# Fitting a nanobody to a Uma2 family endonuclease

The surface this nanobody covers is a short helix, the loops on either side of it and part of a nearby strand. It is largely hydrophobic, with some charged side chains, and belongs to a Uma2 family endonuclease from Chloroflexota. All structures and effects on binding here come from a computer model, not from measurement.

Target sequence, possibly one domain of the protein: MIAEAVEPTNQVELTRHRFSVGEYLRIVEASLLGEDSRVELLWGEIVETSPIHVAHTSTLNQSVWLLTNILGKQVILGVQNPVQLDDKSLPQPDVAVLQFQNDFYKEQYPGSDDTLLLNEVADSSLRYDQRIRSKLYGAAGIADYWIVNLSARQIEVYREPQQDGYRTVTRYAPGESLLPLAITDVSLSASEILGMAA

Starting nanobody: QVQLVESGGGLVQPGGSLRLSCAASRSILGSLATGWYRQAPGKERESVASHILGGLTLYADSVKGRFTISRDNAKNTVYLQMNSLKPEDTAVYYCTTLESTAPPLSWGQGTQVTVSS

Computed backbone of the complex, before any changes:
Amino acid sequence: MIAEAVEPTNQVELTRHRFSVGEYLRIVEASLLGEDSRVELLWGEIVETSPIHVAHTSTLNQSVWLLTNILGKQVILGVQNPVQLDDKSLPQPDVAVLQFQNDFYKEQYPGSDDTLLLNEVADSSLRYDQRIRSKLYGAAGIADYWIVNLSARQIEVYREPQQDGYRTVTRYAPGESLLPLAITDVSLSASEILGMAA
Amino acid sequence: QVQLVESGGGLVQPGGSLRLSCAASRSILGSLATGWYRQAPGKERESVASHILGGLTLYADSVKGRFTISRDNAKNTVYLQMNSLKPEDTAVYYCTTLESTAPPLSWGQGTQVTVSS
């Protein structure tokens, strides 16, 4: 019996398949991603996302309530619904502030040109939101991207999109106010978004 | 259309194990996904486990840690190893495959798994 060290030279080089949105949706519609899985498509890769906890859920509810009351019928809010950024990317942001459209995007996912603001509530997902999502959203030209950073009790606002992310990041603490880039006649309290006493 | 034949079902006591097999009539190497569904009487069919092209495997929360999907591409066979079986796992189990360009899912006839004392 000859014993030899295992060499990778006989392995087939594995090229990871890069899924189109169409291919991904076929898998989703076939329920082959499981009904309990949390996944999204980023640059052709199917990525599992972190579980949602109570603090994340309550902050998300409050953000939706605040944005609805302040922005009214001028926009449509997509809550944990896909946004199609290109033919290989279909992320599922916590909140998307979308241009108003009479059919409520019944026939197609909203795209980058439809998106006024993306808002992510970050707890266990902070590094993913800061590193992966910021690069994706920046490369897609999303002009205004917010991370509600629960652990640091601040809101990170990313602006001036570029191919590798954003040129500008501004941080807002409790007691400060911030404005959506596209909707400048409103002001939002960082304390209220973070779920703190105003 | 690929033809799928499931086998390996049967009667088993709670805590027991079964290995389901799904033989495909031709190569499944390039399929977008292969997977297992189950349907208990009076309930909707539900996804149990999936093997996505490129190696990602996904499981229903109710079976995570107990079930393992795998493939043997040389035999054109998909497996579902089911351990620590519970009465709630009683169902007909169906193998599926989704092709990249073709019509909807291919399905087999199913195999019955019964978990009871």

Numbering runs sequentially along each chain, without an antibody scheme. Both chains have a Leu32, so watch which partner is meant.

At the start, the binder's CDR1 and CDR2 loops lie against target Phe19, Ile27, Leu32 and Leu33, while its CDR3 backbone hydrogen-bonds to target Arg26. Each mutant is built on the working design, the best so far, and compared with it.

## 1. What do S100P and A102R do in CDR3?

Result: Predicted affinity is lower, and the mutant has no reliable pose. Binder Ser100 only grazes target Arg26, while the Ala102 backbone bonds to it. Proline restricts the loop and a second arginine could repel Arg26, but their effects cannot be separated here.

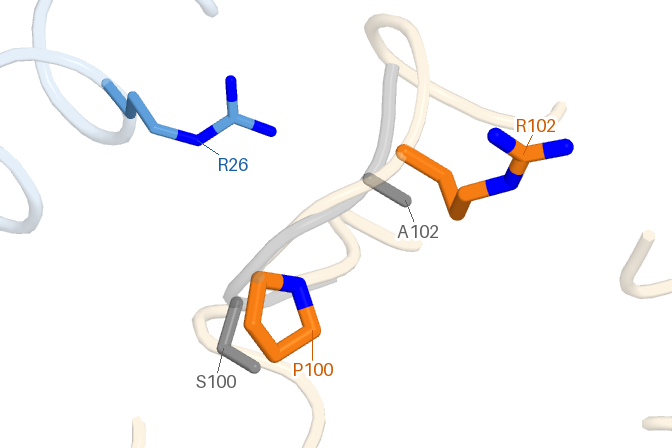
S100P and A102R beside target Arg26, with old side chains gray, new ones orange and target residues blue. The close-ups each come from a single predicted structure, whose polar contacts are dashed; the text counts only contacts that most of the models share.

## 2. How do L32T, I52L and A102W fare?

Result: This mutant comes out behind in the prediction. Binder Leu32 and Ile52 normally share target Phe19 and Ile27. Threonine offers less hydrophobic surface, leucine branches differently and tryptophan adds bulk near target Arg26. Any could matter, as the model cannot place the mutant confidently.

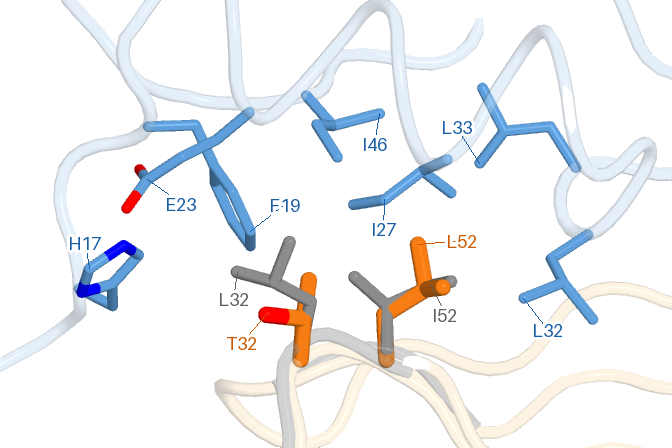
L32T and I52L, laid onto the earlier pose, near target Phe19, Glu23 and Ile27.

## 3. What about L29A, A33L and L53I?

Result: Predicted affinity is higher, and this becomes the working design. Binder position 33 moves from target Leu32 to Ala30 and Ser31, perhaps because leucine reaches further. Binder Ile53 keeps target His17 and Phe19, and position 29 still makes no steady contact.

The pose shifts too. Binder Ser47 trades its hydrogen bond to target Ser31 for packing on target Leu32, while binder Leu32 leaves target Phe19. No single mutation can claim the gain.

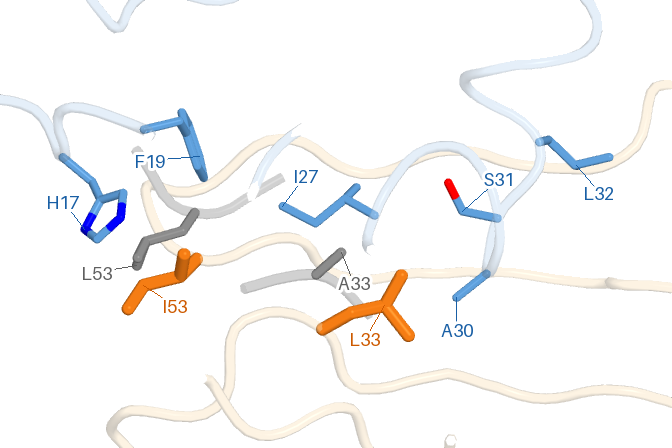
L53I and A33L with target His17, Phe19, Ala30 and Ser31.

## 4. What follows from L32V, L58W and Y59W?

Result: By the model, the mutant is far less likely to bind, and its placement is uncertain. Valine shortens binder Leu32, which rests on target Glu23 and Ile27. The tryptophans may crowd target Leu33 and Leu32, which binder Leu58 and Tyr59 respectively touch, the latter only lightly.

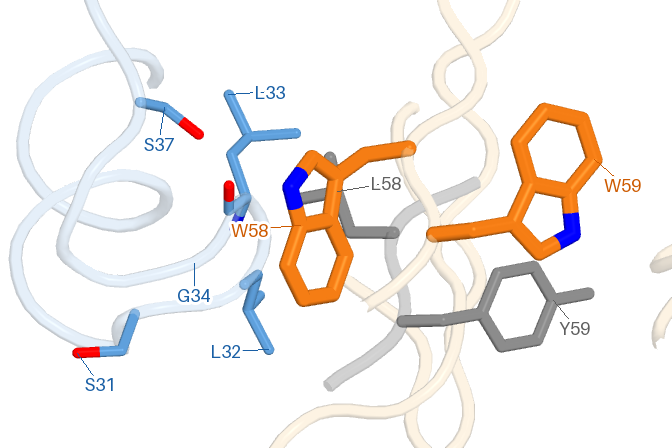
L58W and Y59W near target Ser31, Leu32 and Leu33.

## 5. How does the design take I53L, S100P and A102V?

Result: It comes out ahead in the prediction, and all three mutations carry forward. The restored binder Leu53 still covers target His17 and Phe19, positions 100 and 102 keep their backbone bonds to target Arg26, and binder Leu32 regains target Phe19. Binder Asp61 also nears the like-charged target Asp36.

Proline may steady CDR3, though nothing isolates it. Its presence here suggests that Arg102 was the liability in mutant 1.

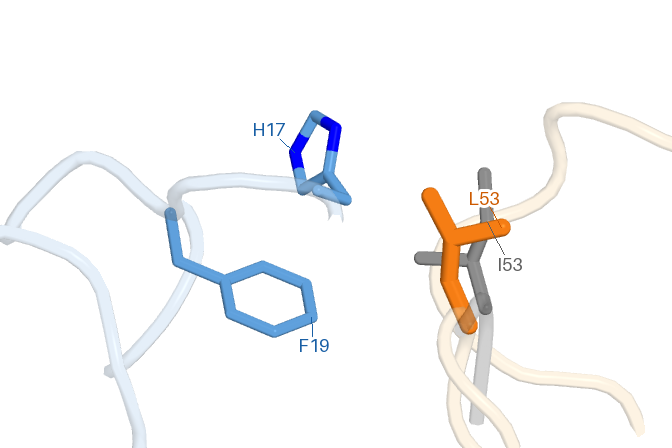
I53L beside target His17 and Phe19.

## 6. What happens with L98F, P100T and V102L?

Result: Predicted affinity is much lower, with no dependable pose. In the working design, binder Leu98 lies against target Arg26 and Ile27, and the Pro100 and Val102 backbones bond to Arg26. A rigid ring at 98 may fit poorly, or the other changes may reshape the loop.

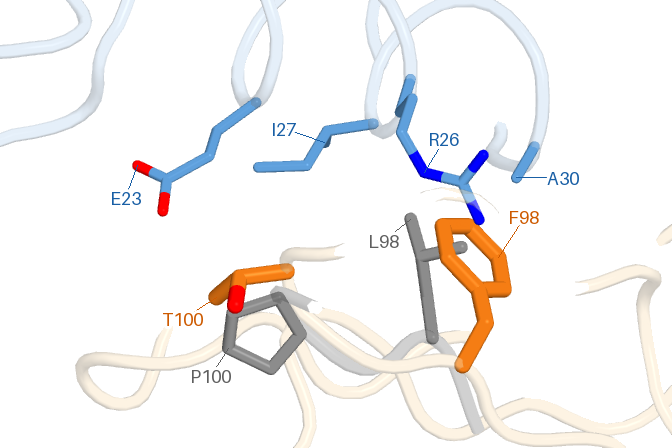
L98F and P100T near target Glu23, Arg26, Ile27 and Ala30.

## 7. Where do T34V, V102A and P104G lead?

Result: Predicted affinity is about the same, so the working design stays. Binder position 34 makes no steady contact either way, and Ala102 bonds to target Arg26 as valine does, since a backbone bond needs no particular side chain. Binder Gly104 brushes Arg26, while Pro103 loses its bond there.

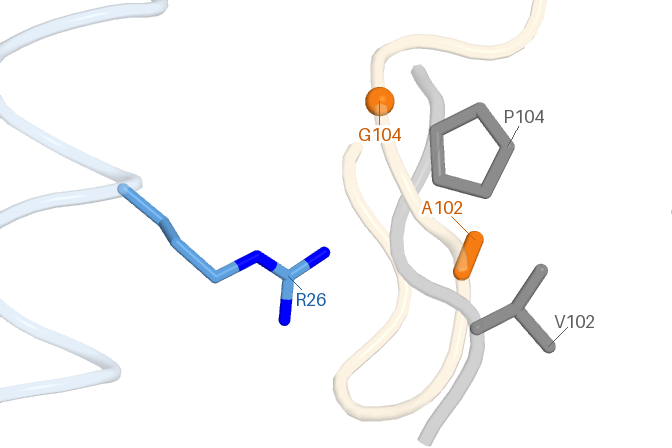
V102A and P104G beside target Arg26.

## 8. What is the effect of L33F, I52H and P103R?

Result: The mutant falls far behind in the prediction and finds no trustworthy pose. Binder Leu33, against target Ala30 and Ser31, becomes bulkier. Binder Ile52, against target Ile27 and Leu33, turns polar. Binder Pro103, bonded to target Arg26, gains a like charge. Each is a plausible cost.

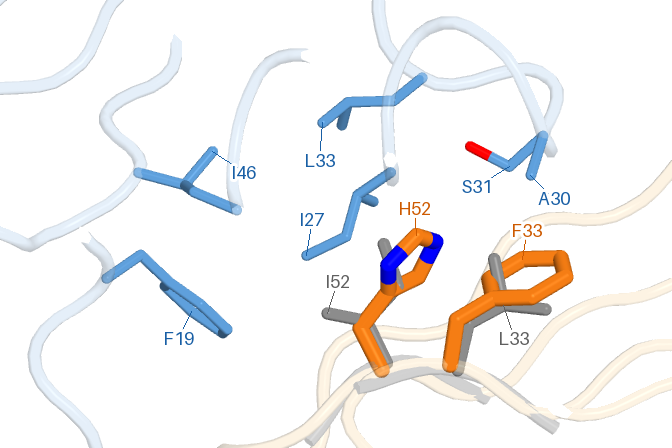
I52H and L33F, laid onto the earlier pose, near target Ile27, Ala30, Ser31 and Leu33.

## 9. How do L32M, L33D and L98H compare?

Result: Binding is much less likely, by the model, which settles on no clear arrangement. All three binder leucines pack against the target helix, together spanning Glu23 to Ala30. Methionine stays hydrophobic, but burying aspartate or histidine there probably means shedding water for little return.

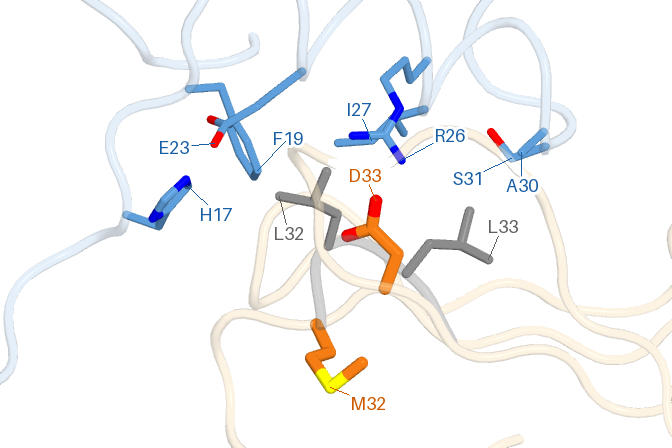
L33D and L32M, laid onto the earlier pose, near target Phe19, Ile27, Ala30 and Ser31.

## 10. What do L56F and L105A change?

Result: Predicted affinity drops sharply, and the pose becomes uncertain. Binder Leu56 only skims target Leu33, whereas binder Leu105 sits on target Ala30. Alanine may leave that spot uncovered, or phenylalanine may be too bulky for CDR2.

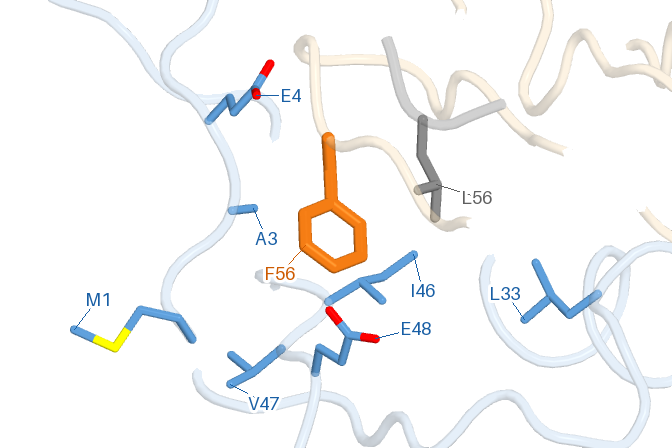
L56F near target Leu33, Ile46 and Glu48.

## 11. What comes of L33A, S50G and L56P?

Result: This mutant comes out well behind in the prediction, without a convincing pose. Alanine removes the side chain that reaches target Ala30 and Ser31. Binder Ser50 and Leu56 hardly touch the target, so glycine and proline might act through the shape of CDR2.

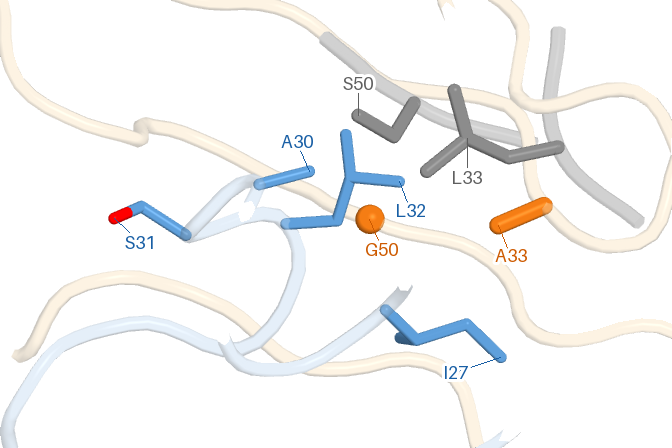
L33A and S50G near target Ala30, Ser31 and Leu32.

## 12. And L32F, L33F and S50N?

Result: Predicted affinity is far lower. Binder Phe32 keeps leucine's partners, but Phe33 moves from target Ala30 and Ser31 to Ile27, Leu32 and Leu33. Binder Asn50 gains a hydrogen bond to the backbone of target Leu32.

In the shifted pose, binder Tyr37 loses its bond to target Ala30 and bonds to target Leu32 instead, and binder Ile52 leaves target Ile27 for Ile46. The rings may push the nanobody out of register, although the contacts alone do not explain so large a loss.

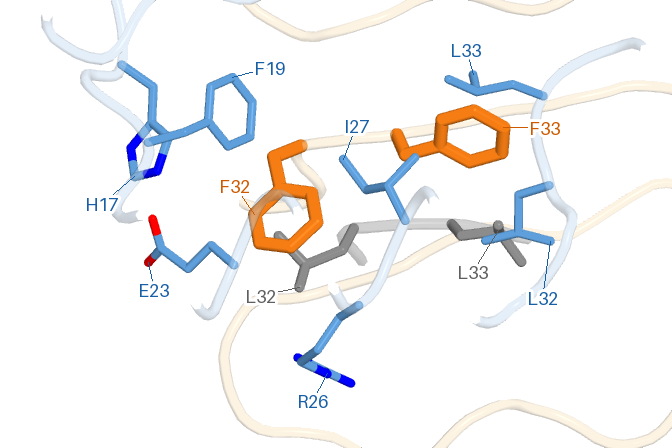
L32F and L33F with target Phe19, Glu23, Ile27, Leu32 and Leu33.

## 13. How does the interface respond to L32N, I52M and L98G?

Result: The model rates binding far less likely and offers no firm pose. All three original binder side chains meet target Ile27. A polar amide, a flexible methionine and a bare glycine probably cover it poorly.

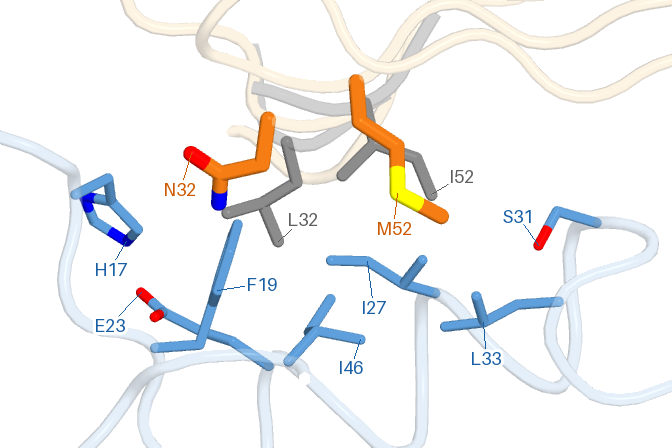
L32N and I52M, laid onto the earlier pose, near target Phe19, Ile27 and Leu33.

## 14. What do G54N and P104G bring?

Result: The mutant comes out ahead in the prediction and becomes the working design. Binder Asn54 reaches target Phe19, where glycine makes no steady contact. As in mutant 7, binder Gly104 grazes target Arg26 and Pro103 loses its bond. That mutant showed no gain, which points to Asn54 without isolating it.

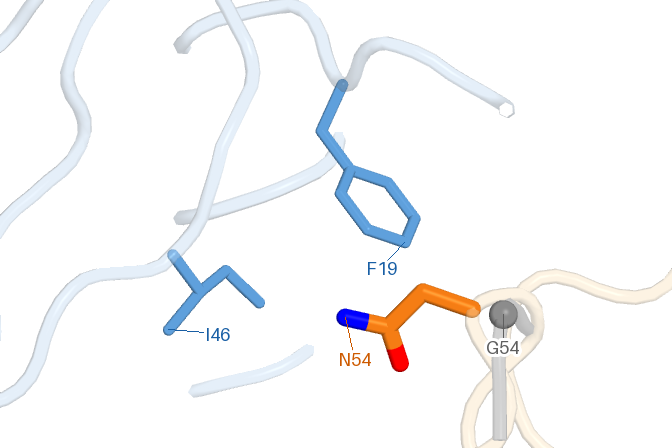
G54N beside target Phe19 and Ile46.

## 15. What happens with L33A, P100S and V102A?

Result: Predicted affinity is much lower with these starting residues restored. Binder Ser100 and Ala102 keep their backbone bonds to target Arg26, but Ala33 leaves target Ala30 and Ser31 for Leu32. The pose shifts, and binder Ser47 loses target Leu32. Since mutant 7 tolerates V102A, losing binder Leu33 or Pro100 is the likelier cause.

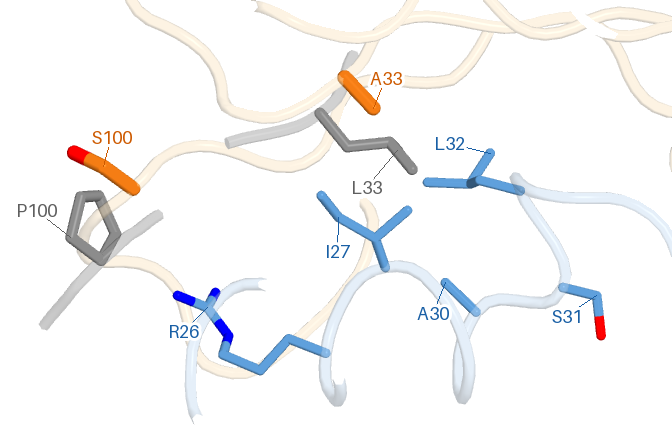
L33A and P100S near target Arg26, Ala30, Ser31 and Leu32.

## 16. How do T57Y, L58V and T101D fare?

Result: By the model, this mutant is more likely to bind, and its mutations are kept. Binder Val58 touches target Leu32 as well as Leu33, while Tyr57 and Asp101 make no steady contact. Binder Ile52 packs on target Leu33, and Asn54 meets target Arg16 and bonds to the His17 backbone. Binder Leu33 gives up target Ser31, and Pro100 its bond to target Arg26. The smaller valine may let CDR2 settle closer, but the credit cannot be divided.

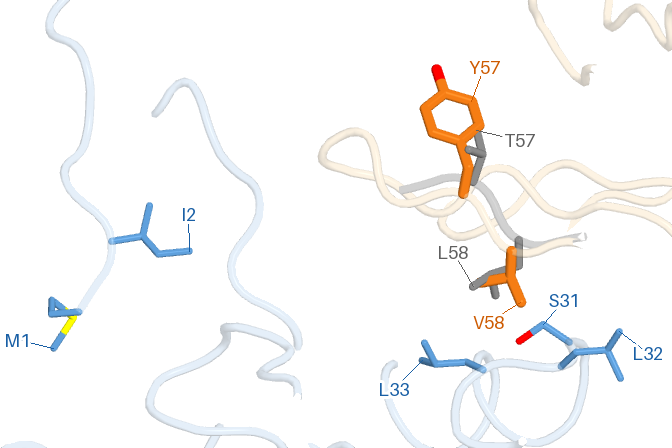
L58V and T57Y near target Ser31, Leu32 and Leu33.

## The overall best design

Mutant 16 is the best overall, with a confidently modelled interface and far higher predicted affinity than the start. It carries L29A, A33L, G54N, T57Y, L58V, S100P, T101D, A102V and P104G.

Final nanobody: QVQLVESGGGLVQPGGSLRLSCAASRSIAGSLLTGWYRQAPGKERESVASHILNGLYVYADSVKGRFTISRDNAKNTVYLQMNSLKPEDTAVYYCTTLEPDVPGLSWGQGTQVTVSS

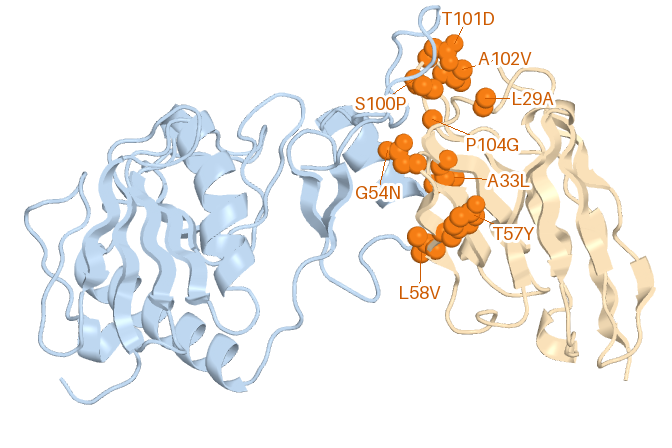
The final complex, with the target pale blue, the binder pale orange and side chains that differ from the start as orange spheres.

## What this target wants

The predictions favor medium-sized aliphatic side chains over the target's hydrophobic patch. Binder Leu32, Ile52 and Leu98 surround target Ile27, binder Leu33 and Leu105 cover target Ala30, and binder Val58 meets target Leu32 and Leu33. Binder Leu53 lies on target His17 and Phe19, and Leu56 on target Ile46.

Polar contacts complete the modelled interface. Binder Asn54 and Tyr37 bond to the backbones of target His17 and Ala30, and binder Lys64 forms a salt bridge with target Asp36. Target Arg26 takes backbone bonds from binder positions 99, 102 and 104, so loop shape probably matters there, with alanine or valine suiting 102.

The predictions disfavor mutants that put aromatic rings or polar groups in place of binder Leu32, Leu33, Ile52 or Leu98, shrink those leucines or Leu105, or add arginine beside target Arg26. Because the mutations come in groups, these are patterns across mutants rather than verdicts on single residues.